# Side-chain edits in a minibinder against an ascovirus thymidine kinase

The site on this thymidine kinase, from an unclassified Ascovirus, poses a problem of mixed chemistry. Its helices present aromatic and aliphatic side chains interspersed with lysine, glutamate and asparagine, so a binder must cover nonpolar surface while accommodating nearby charges. All structures and outcomes here are model predictions, untested by experiment.

Target sequence: MIIISIEGNIGSGKSTIINKLVEEYDGKVRGITEDVGNWNLLGPMYLQPKIFAFPFQMQVLISQYNTMKHIINNTTYETLNDDTIIVIERSPWSSYNVFVKMMVNDGILNKFEHDAYKKFYHYIMDSLYSGVFNTIYLKTSPDVCMKRISQRGRKEELNMSRTYIEKLNNYHEMVLSSSSSSSWSPNDSNNHKVYEIDGNGCNEDIMIQVFKVIDEFTS

Starting binder, 86 residues: MFIEEFIEKLSKYEPEMAKIYLDVLQEVRDLDDEEQVKWFKLIYLIFLGKDFEELEEEFGGKSEEEIVKKFREFIKELEEEVKKKS

Predicted structure:
């Protein structure tokens, strides 16, 4: 089983890519998009981050755990093998390394909350993500992200400031940029490769680059 | 009582996660009452998957002292179940 996370800023186009991958590789690729509709703490987190950021980040982490555990442990209705590619919209790795670390640096999460999160995070990564795990980073400028957010109209995203999107861009770049990826390892493993893709173009140009990466894992 | 059912399922099917829960909650037990109430509500929302209406039904109209007492009982039950599985 091969896990590939699609990472990128808010508005970078992750869900569209996953949906197109599932269509193109029918039966070989399984897609998991973010369960935003079931994250009832997302709105509260944006309104009162010092109160709700930690509960929200735990909601995301446990949601990711439950979804991946369900798939890996083979329910009565699903069967996985070594050739199956699972493409996910973000991962516990980016939730921790991009979002939680940003919130700790901003003083939104305290030390106890950070330490508690890490205990769950390390268990989840070690138990469910210890195999082949790679990342596609959609490098999309803040300008393009802002435009795409305004066009798709998600309620939780409509009031996001350009300053916040720029901050998130900087944290994604710090963690996922190809120039820094070798010095940053969430699991002390050298098996994690980041494939940087220009996310600023039209969907067709983006998908050509994505297909090239996915084809490296299909035989 | 769905709390007891949750502890039993967690300890039976998720023994390593149960140990992580216990480790964290034992530290929370040493925090002030307001923090303990926050963490108990977090368990309902996140780990039991309750919505805000269900949260209000469970915790609304209860004193902070009553909620903390139930939280400490929950931790004690979790300790006992984790010990049985180890």
């Amino acid at each position: 089983m091969i896990i590939i996370s699609i990472e990128g800023n808010i508005g970078s186009g992750k869900s569209t890519i996953i949906n197109k991958l599932v269509e193109e590789y029918d039966g070989k690729v399984r897609g998991i998009t973010e369960d935003v509709g079931n994250w009832n703490l997302l709105g509260p987190m944006y309104l009162q981050p010092k109160i709700f950021a930690f509960p929200f980040q735990m909601q995301v982490l446990i949601s990711q755990y439950n979804t991946m555990k369900h798939i890996i442990n083979n329910t009565t209705y699903e069967t996985l093998n070594d050739d199956t590619i699972i493409v996910i919209e973000r991962s516990p790795w980016s939730s921790y390394n991009v979002f939680v670390k940003m919130m700790v640096n901003d003083g939104i999460l305290n030390k106890f909350e950070h330490d508690a999160y890490k205990k769950f995070y390390h268990y989840i990564m070690d138990s469910l993500y210890s195999g082949v795990f790679n990342t596609i980073y959609l490098k999309t400028s803040p300008d393009v992200c802002m435009k795409r957010i305004s066009q798709r109209g998600r309620k939780e995203e409509l009031n996001m400031s350009r300053t916040y999107i720029e901050k998130l861009n900087n944290y994604h770049e710090m963690v996922l940029s190809s120039s820094s990826s070798s010095s940053w390892s969430p699991n002390d493993s050298n098996n994690h490769k980041v494939y940087e893709i220009d996310g600023n173009g039209c969907n067709e140009d983006i998908m050509i680059q994505v297909f090239k990466v996915i084809d490296e894992f299909t035989s | 009582m769905f709390i007891e059912e949750f502890i039993e399922k967690l300890s039976k099917y998720e023994p390593e996660m149960a140990k992580i829960y216990l480790d964290v909650l034992q530290e929370v037990r040493d925090l002030d009452d307001e923090e303990q109430v926050k963490w108990f509500k977090l368990i309902y929302l996140i780990f039991l998957g309750k919505d805000f209406e269900e949260l209000e039904e469970e915790f609304g109209g209860k004193s902070e002292e009553e909620i903390v007492k139930k939280f400490r009982e929950f931790i004690k039950e979790l300790e006992e179940e984790v010990k049985k599985k180890s």

Each variant is compared with the parent sequence, the best design up to that point. Edited residues always belong to the binder.

(1) W39→K, K50→Q and F52→V are made together. W39, in helix 3, rests on target F54 and F112; K50, in a loop, grazes target N40; and F52, in helix 4, lies against target N40 and L41. Predicted affinity falls. K39 forms a salt bridge with target E113 and a hydrogen bond to the backbone of target K50, while Q50 and V52 make no lasting contact. These polar interactions probably fail to replace the lost nonpolar packing.

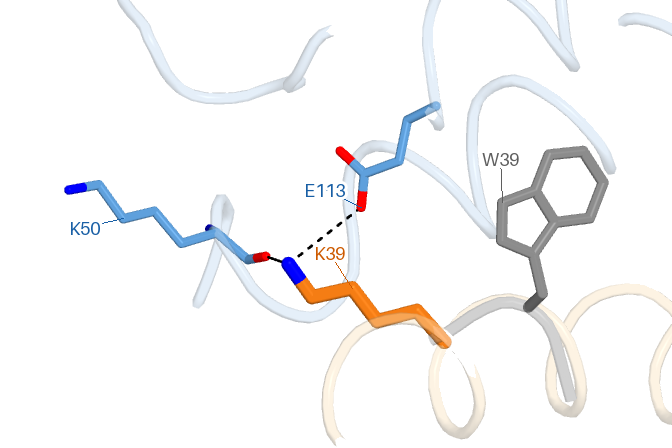
W39→K near target K50 and E113, with the old binder overlaid on the new pose, the old side chain gray, the new one orange and target residues blue. Each close-up shows one of several predicted models, with close polar atoms joined by dashes; a bond that most other predictions lack is treated as absent in the text.

(2) E14→P replaces a loop glutamate that packs against target Y65 and K69, hydrogen-bonding to the former and pairing with the latter's charge. Computed binding drops sharply. P14 touches target Y65 and Y123, but both polar links vanish, as does the salt bridge from binder D23 to target K119. Those losses, or proline's constraint on the loop, may be responsible.

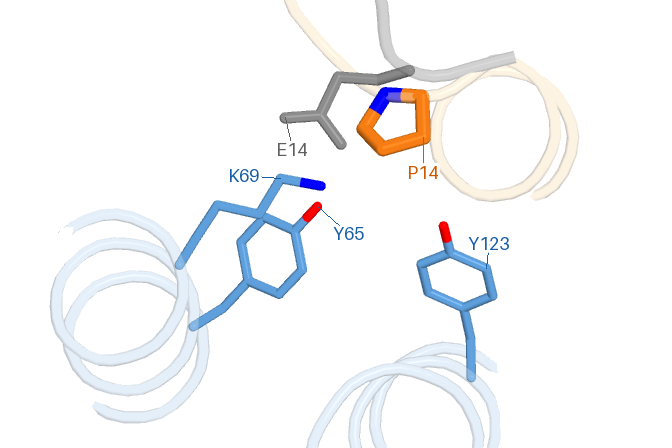
E14→P with target Y65, K69 and Y123.

(3) W39→F shrinks the ring that contacts target F54 and F112. The variant underperforms badly in silico, and no reliable complex is predicted. There are thus no new contacts to explain why this conservative edit is so costly in this sequence.

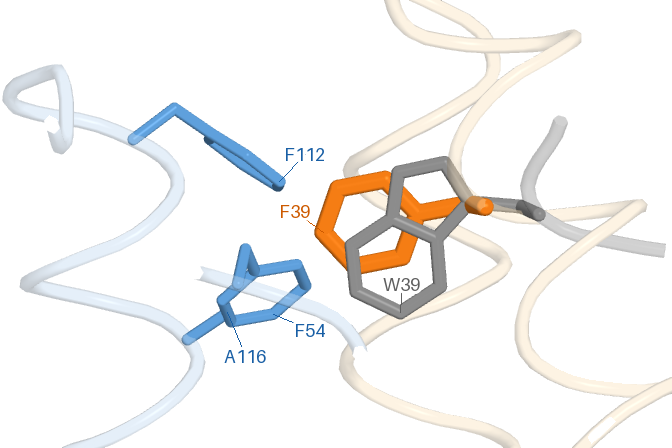
W39→F with target F54, F112 and A116.

(4) E16→K and V24→A alter helix 2, where E16 touches target Y123 and V24 meets target A116 and F120. Predicted affinity falls steeply, and the binder's placement becomes uncertain. The charge reversal, the smaller nonpolar side chain or both could be the cause.

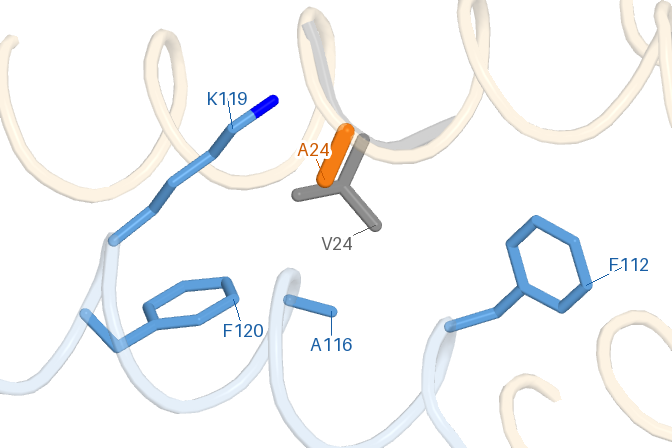
V24→A with target F112, A116, K119 and F120.

(5) F47→M changes a helix 3 residue that sits against target M58 and I62. Computed binding goes far down, with no dependable bound arrangement. Because the edit stands alone, it suggests that a flexible methionine cannot substitute for the rigid ring on this aliphatic patch.

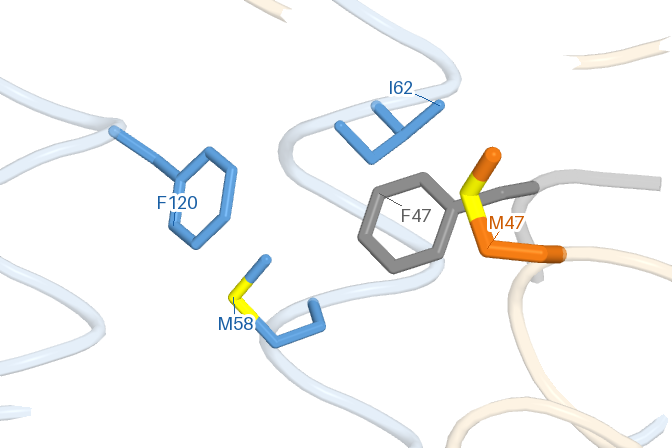
F47→M with target M58, I62 and F120.

(6) The edits are M17→F, V28→A and L42→D. In helix 2, M17 contacts target Y65, F120 and Y123, and V28 contacts target F112; in helix 3, L42 covers target F54 and P55. Predicted affinity rises, and this variant becomes the parent sequence. F17 keeps the methionine's partners and reaches target I124. A28 only brushes target F112, and D42 retains target P55 but lies near the like-charged target E113. Binder Y13 and K38 gain contacts with target Y65 and I51, respectively. A ring among the target's aromatics plausibly helps, although no edit is isolated.

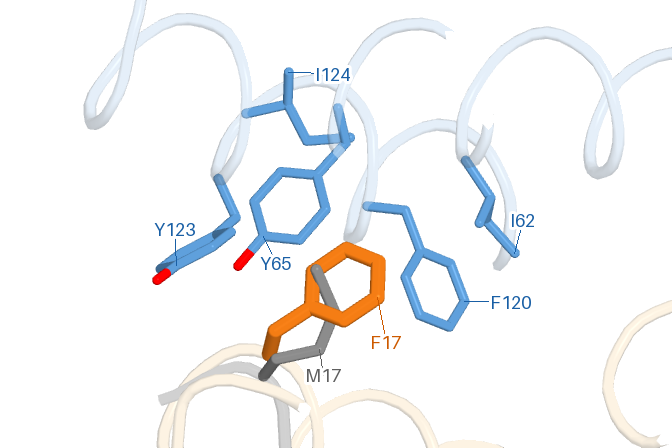
M17→F with target I62, Y65, F120, Y123 and I124.

(7) F17→L, A28→M and D42→V revisit those positions, which respectively meet the target's aromatic cluster, skim its F112 and touch its P55. The variant underperforms severely in silico and yields no trustworthy complex. Losing the ring at 17 is one possible cause, but the other edits may also contribute.

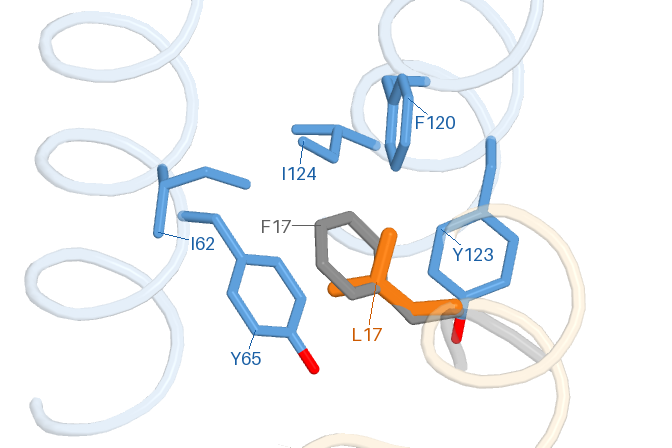
F17→L with target I62, Y65, F120, Y123 and I124.

(8) E16→P is paired with D42→E; the old residues touch target Y123 and P55, respectively. A large fall in predicted affinity follows. P16 still meets target Y123, and E42 adds target F54 while remaining near target E113, but binder K38 loses its packing and backbone hydrogen bond with target I51. Proline may disturb helix 2, or the longer acid may displace K38.

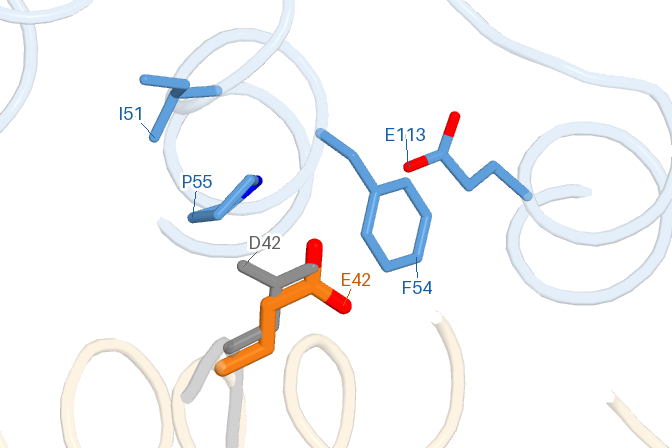
D42→E with target I51, F54, P55 and E113.

(9) This variant combines E14→Q, V24→R and E35→D. E14 forms a salt bridge with target K69, V24 packs against target F112 and A116, and E35, in helix 3, grazes target N110. Computed binding goes down heavily. Q14 trades its salt bridge for contact with target Y123, and D35 remains peripheral. R24 hydrogen-bonds to the backbone of target F112 but brings positive charge close to target K119. Repulsion and the lost ion pair are both plausible costs.

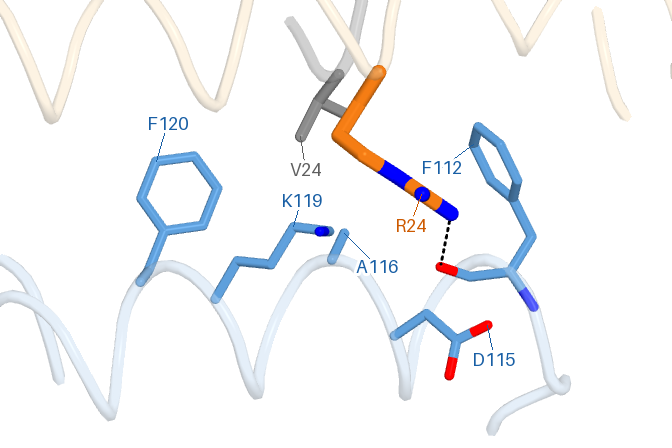
V24→R with target F112, D115, A116, K119 and F120.

(10) A28→R lengthens a side chain that only just reaches target F112. Predicted affinity is essentially unchanged, so the parent sequence stays. R28 packs against target F112 and hydrogen-bonds to its backbone. The cost of immobilizing and partly desolvating an arginine may cancel these gains.

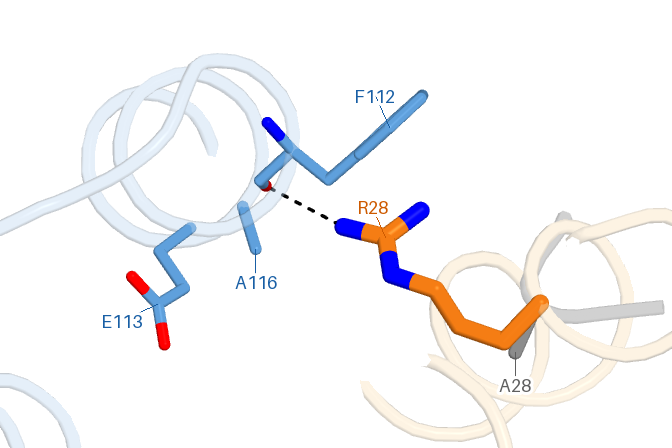
A28→R with target F112, E113 and A116.

(11) A28→M tests the same marginal contact with target F112. The variant underperforms in silico. M28 finds no stable partner, and binder W39 loses its packing on target F112. Since arginine is tolerated, the likelier cause is this disrupted packing rather than size alone.

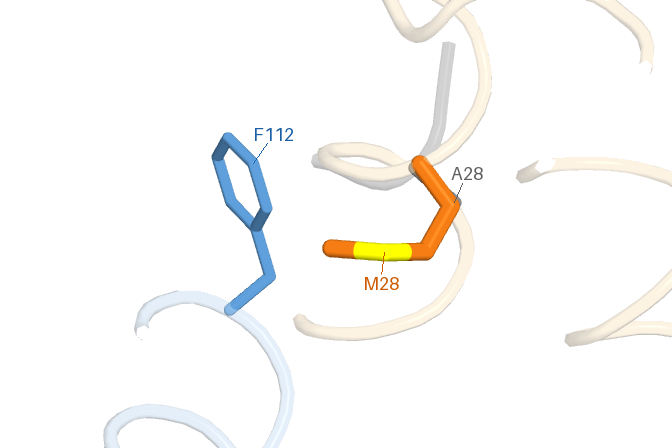
A28→M with target F112.

(12) W39→F is made again, now in the parent sequence from variant 6, where W39 still contacts target F54 and F112. Computed binding goes up, and the edit is carried forward. F39 keeps both partners, while binder D42 gains target F54 and binder F52 gains target P44. The smaller ring may let helix 3 settle closer. The contrast with variant 3 shows that the effect depends on the surrounding sequence, perhaps on the nearby edits at 28 and 42.

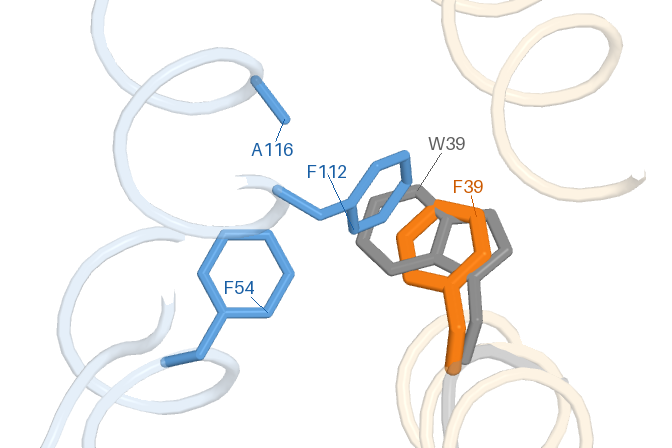
W39→F with target F54, F112 and A116.

(13) Y21→V and F52→L replace rings with branched aliphatic groups. Y21, in helix 2, touches target F120, and binder F52 touches target L41, P44 and F52. The variant outperforms in silico and becomes the parent sequence. V21 retains target F120, and L52 retains target P44 and F52. Binder L45 gains target L41 and P55, and binder F17 exchanges target I124 for I62, while binder E14 loses its salt bridge. Reduced bulk may allow a closer fit, though the credit cannot be divided.

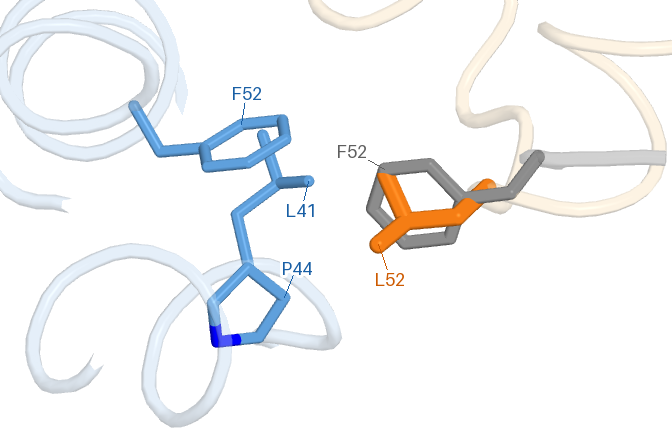
F52→L with target L41, P44 and F52.

(14) V21→A, L25→S and K69→E are introduced together. V21 rests on target F120, whereas binder L25 in helix 2 and K69 in helix 5 have no regular target partner. Computed binding holds level, and the edits are not kept. A21 still reaches target F120. Salt bridges to target K69 and K119 return, perhaps offsetting the lost hydrogen bond from binder Y13 to target N66 and reduced packing by binder L45.

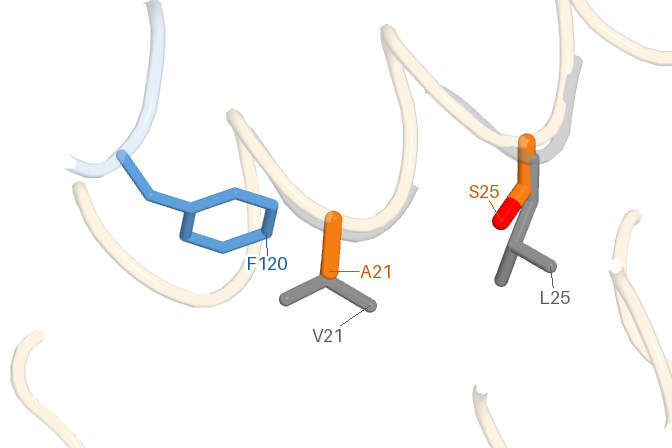
V21→A and L25→S with target F120.

(15) I20→K and V24→M change adjacent turns of helix 2. I20 contacts target K119, F120 and Y123, and V24 contacts target F112, A116 and F120. Predicted affinity barely moves, leaving the parent sequence in place. K20 gives up target K119 and M24 gives up target F112, but their other contacts persist. Lysine's hydrocarbon stem and methionine apparently supply enough nonpolar surface.

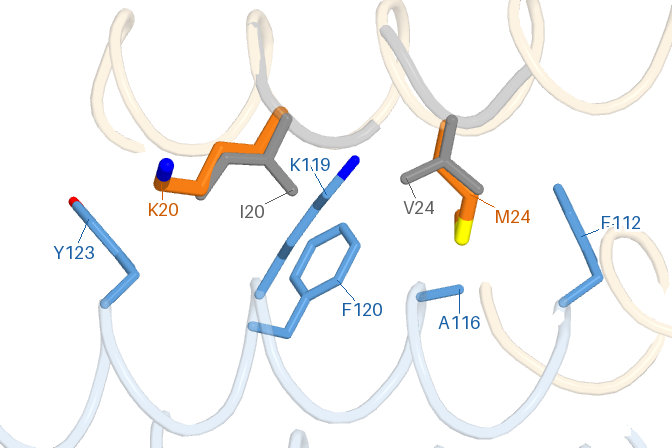
V24→M and I20→K with target F112, A116, K119, F120 and Y123.

(16) The edits are F17→K, V21→G and L31→Y. F17 spans target I62, Y65, F120 and Y123, V21 meets target F120, and the loop residue L31 meets target F112. Computed binding falls substantially. K17 keeps only the target tyrosines, G21 scarcely reaches target F120, and Y31 preserves the leucine's contact. Uncovering target I62 and F120 is a likely cost, and glycine may also destabilize helix 2.

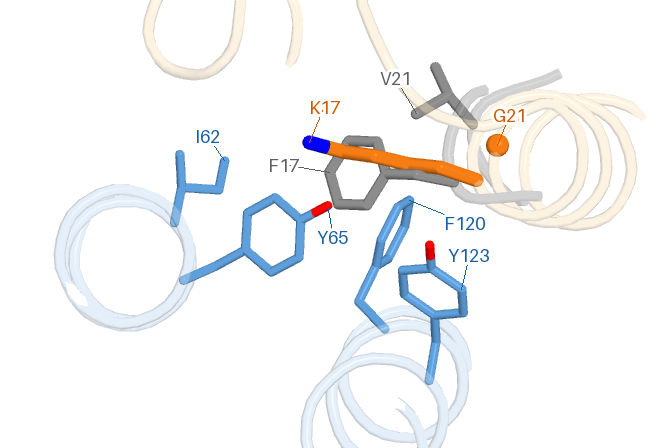
F17→K and V21→G with target I62, Y65, F120 and Y123.

(17) G49→Y adds a side chain at a loop position that lightly touches target N40. The variant performs about as well as the parent sequence in silico and is not adopted. Y49 packs against target N38 and N40 and hydrogen-bonds to the backbone of the former. Contacts on this polar edge seem to offer little net benefit.

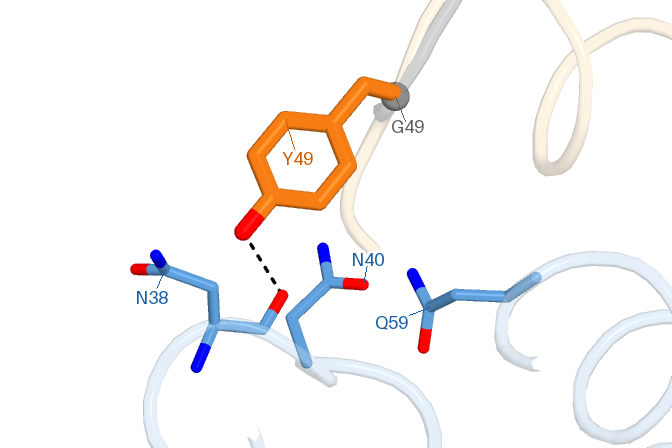
G49→Y with target N38, N40 and Q59.

The best design overall is variant 13, which carries M17→F, Y21→V, V28→A, W39→F, L42→D and F52→L. Its predicted affinity is far above that of the starting binder, and its interface is modelled with confidence.

Final binder: MFIEEFIEKLSKYEPEFAKIVLDVLQEARDLDDEEQVKFFKDIYLIFLGKDLEELEEEFGGKSEEEIVKKFREFIKELEEEVKKKS

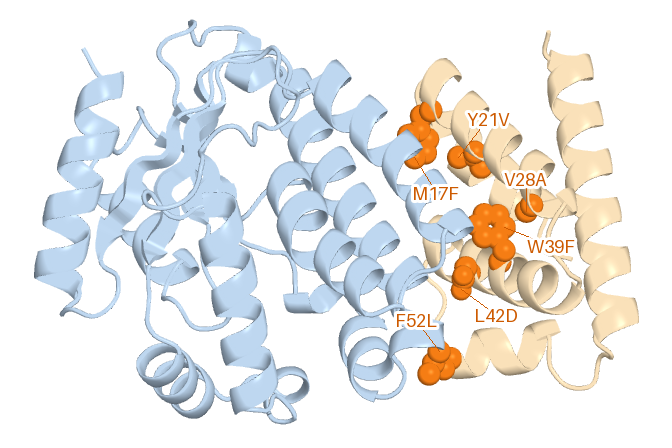
The whole final complex, with the target pale blue, the binder pale orange and side chains that differ from the start shown as orange spheres.

The predictions favor close nonpolar packing across this site. Aromatic side chains suit binder position 17, against target I62, Y65, F120 and Y123, and position 47, against target I62 and F120. Position 39 also favors a ring, facing target F54 and F112, with phenylalanine preferred only in the edited background. Modest aliphatic residues at binder 20, 21, 24, 28 and 31 line the target helix from F112 to Y123, with some latitude for substitution. Binder L45, I46 and L52 cover the region around target L41, P44, F52, P55 and M58.

Polar links complete the modelled interface: binder Y13 to target N66, binder E27 to target K119, and binder K38 to target E113 and the backbone of target I51. Binder D42 is accommodated near target E113, but its own benefit is unestablished.

The predictions disfavor proline at 14 and methionine at 28 or 47. With less certainty, because edits were combined, they also disfavor proline or lysine at 16, losing the ring at 17, glycine at 21, alanine or arginine at 24, and lysine at 39. Extra peripheral contacts at 28 or 49 bring no clear computed gain.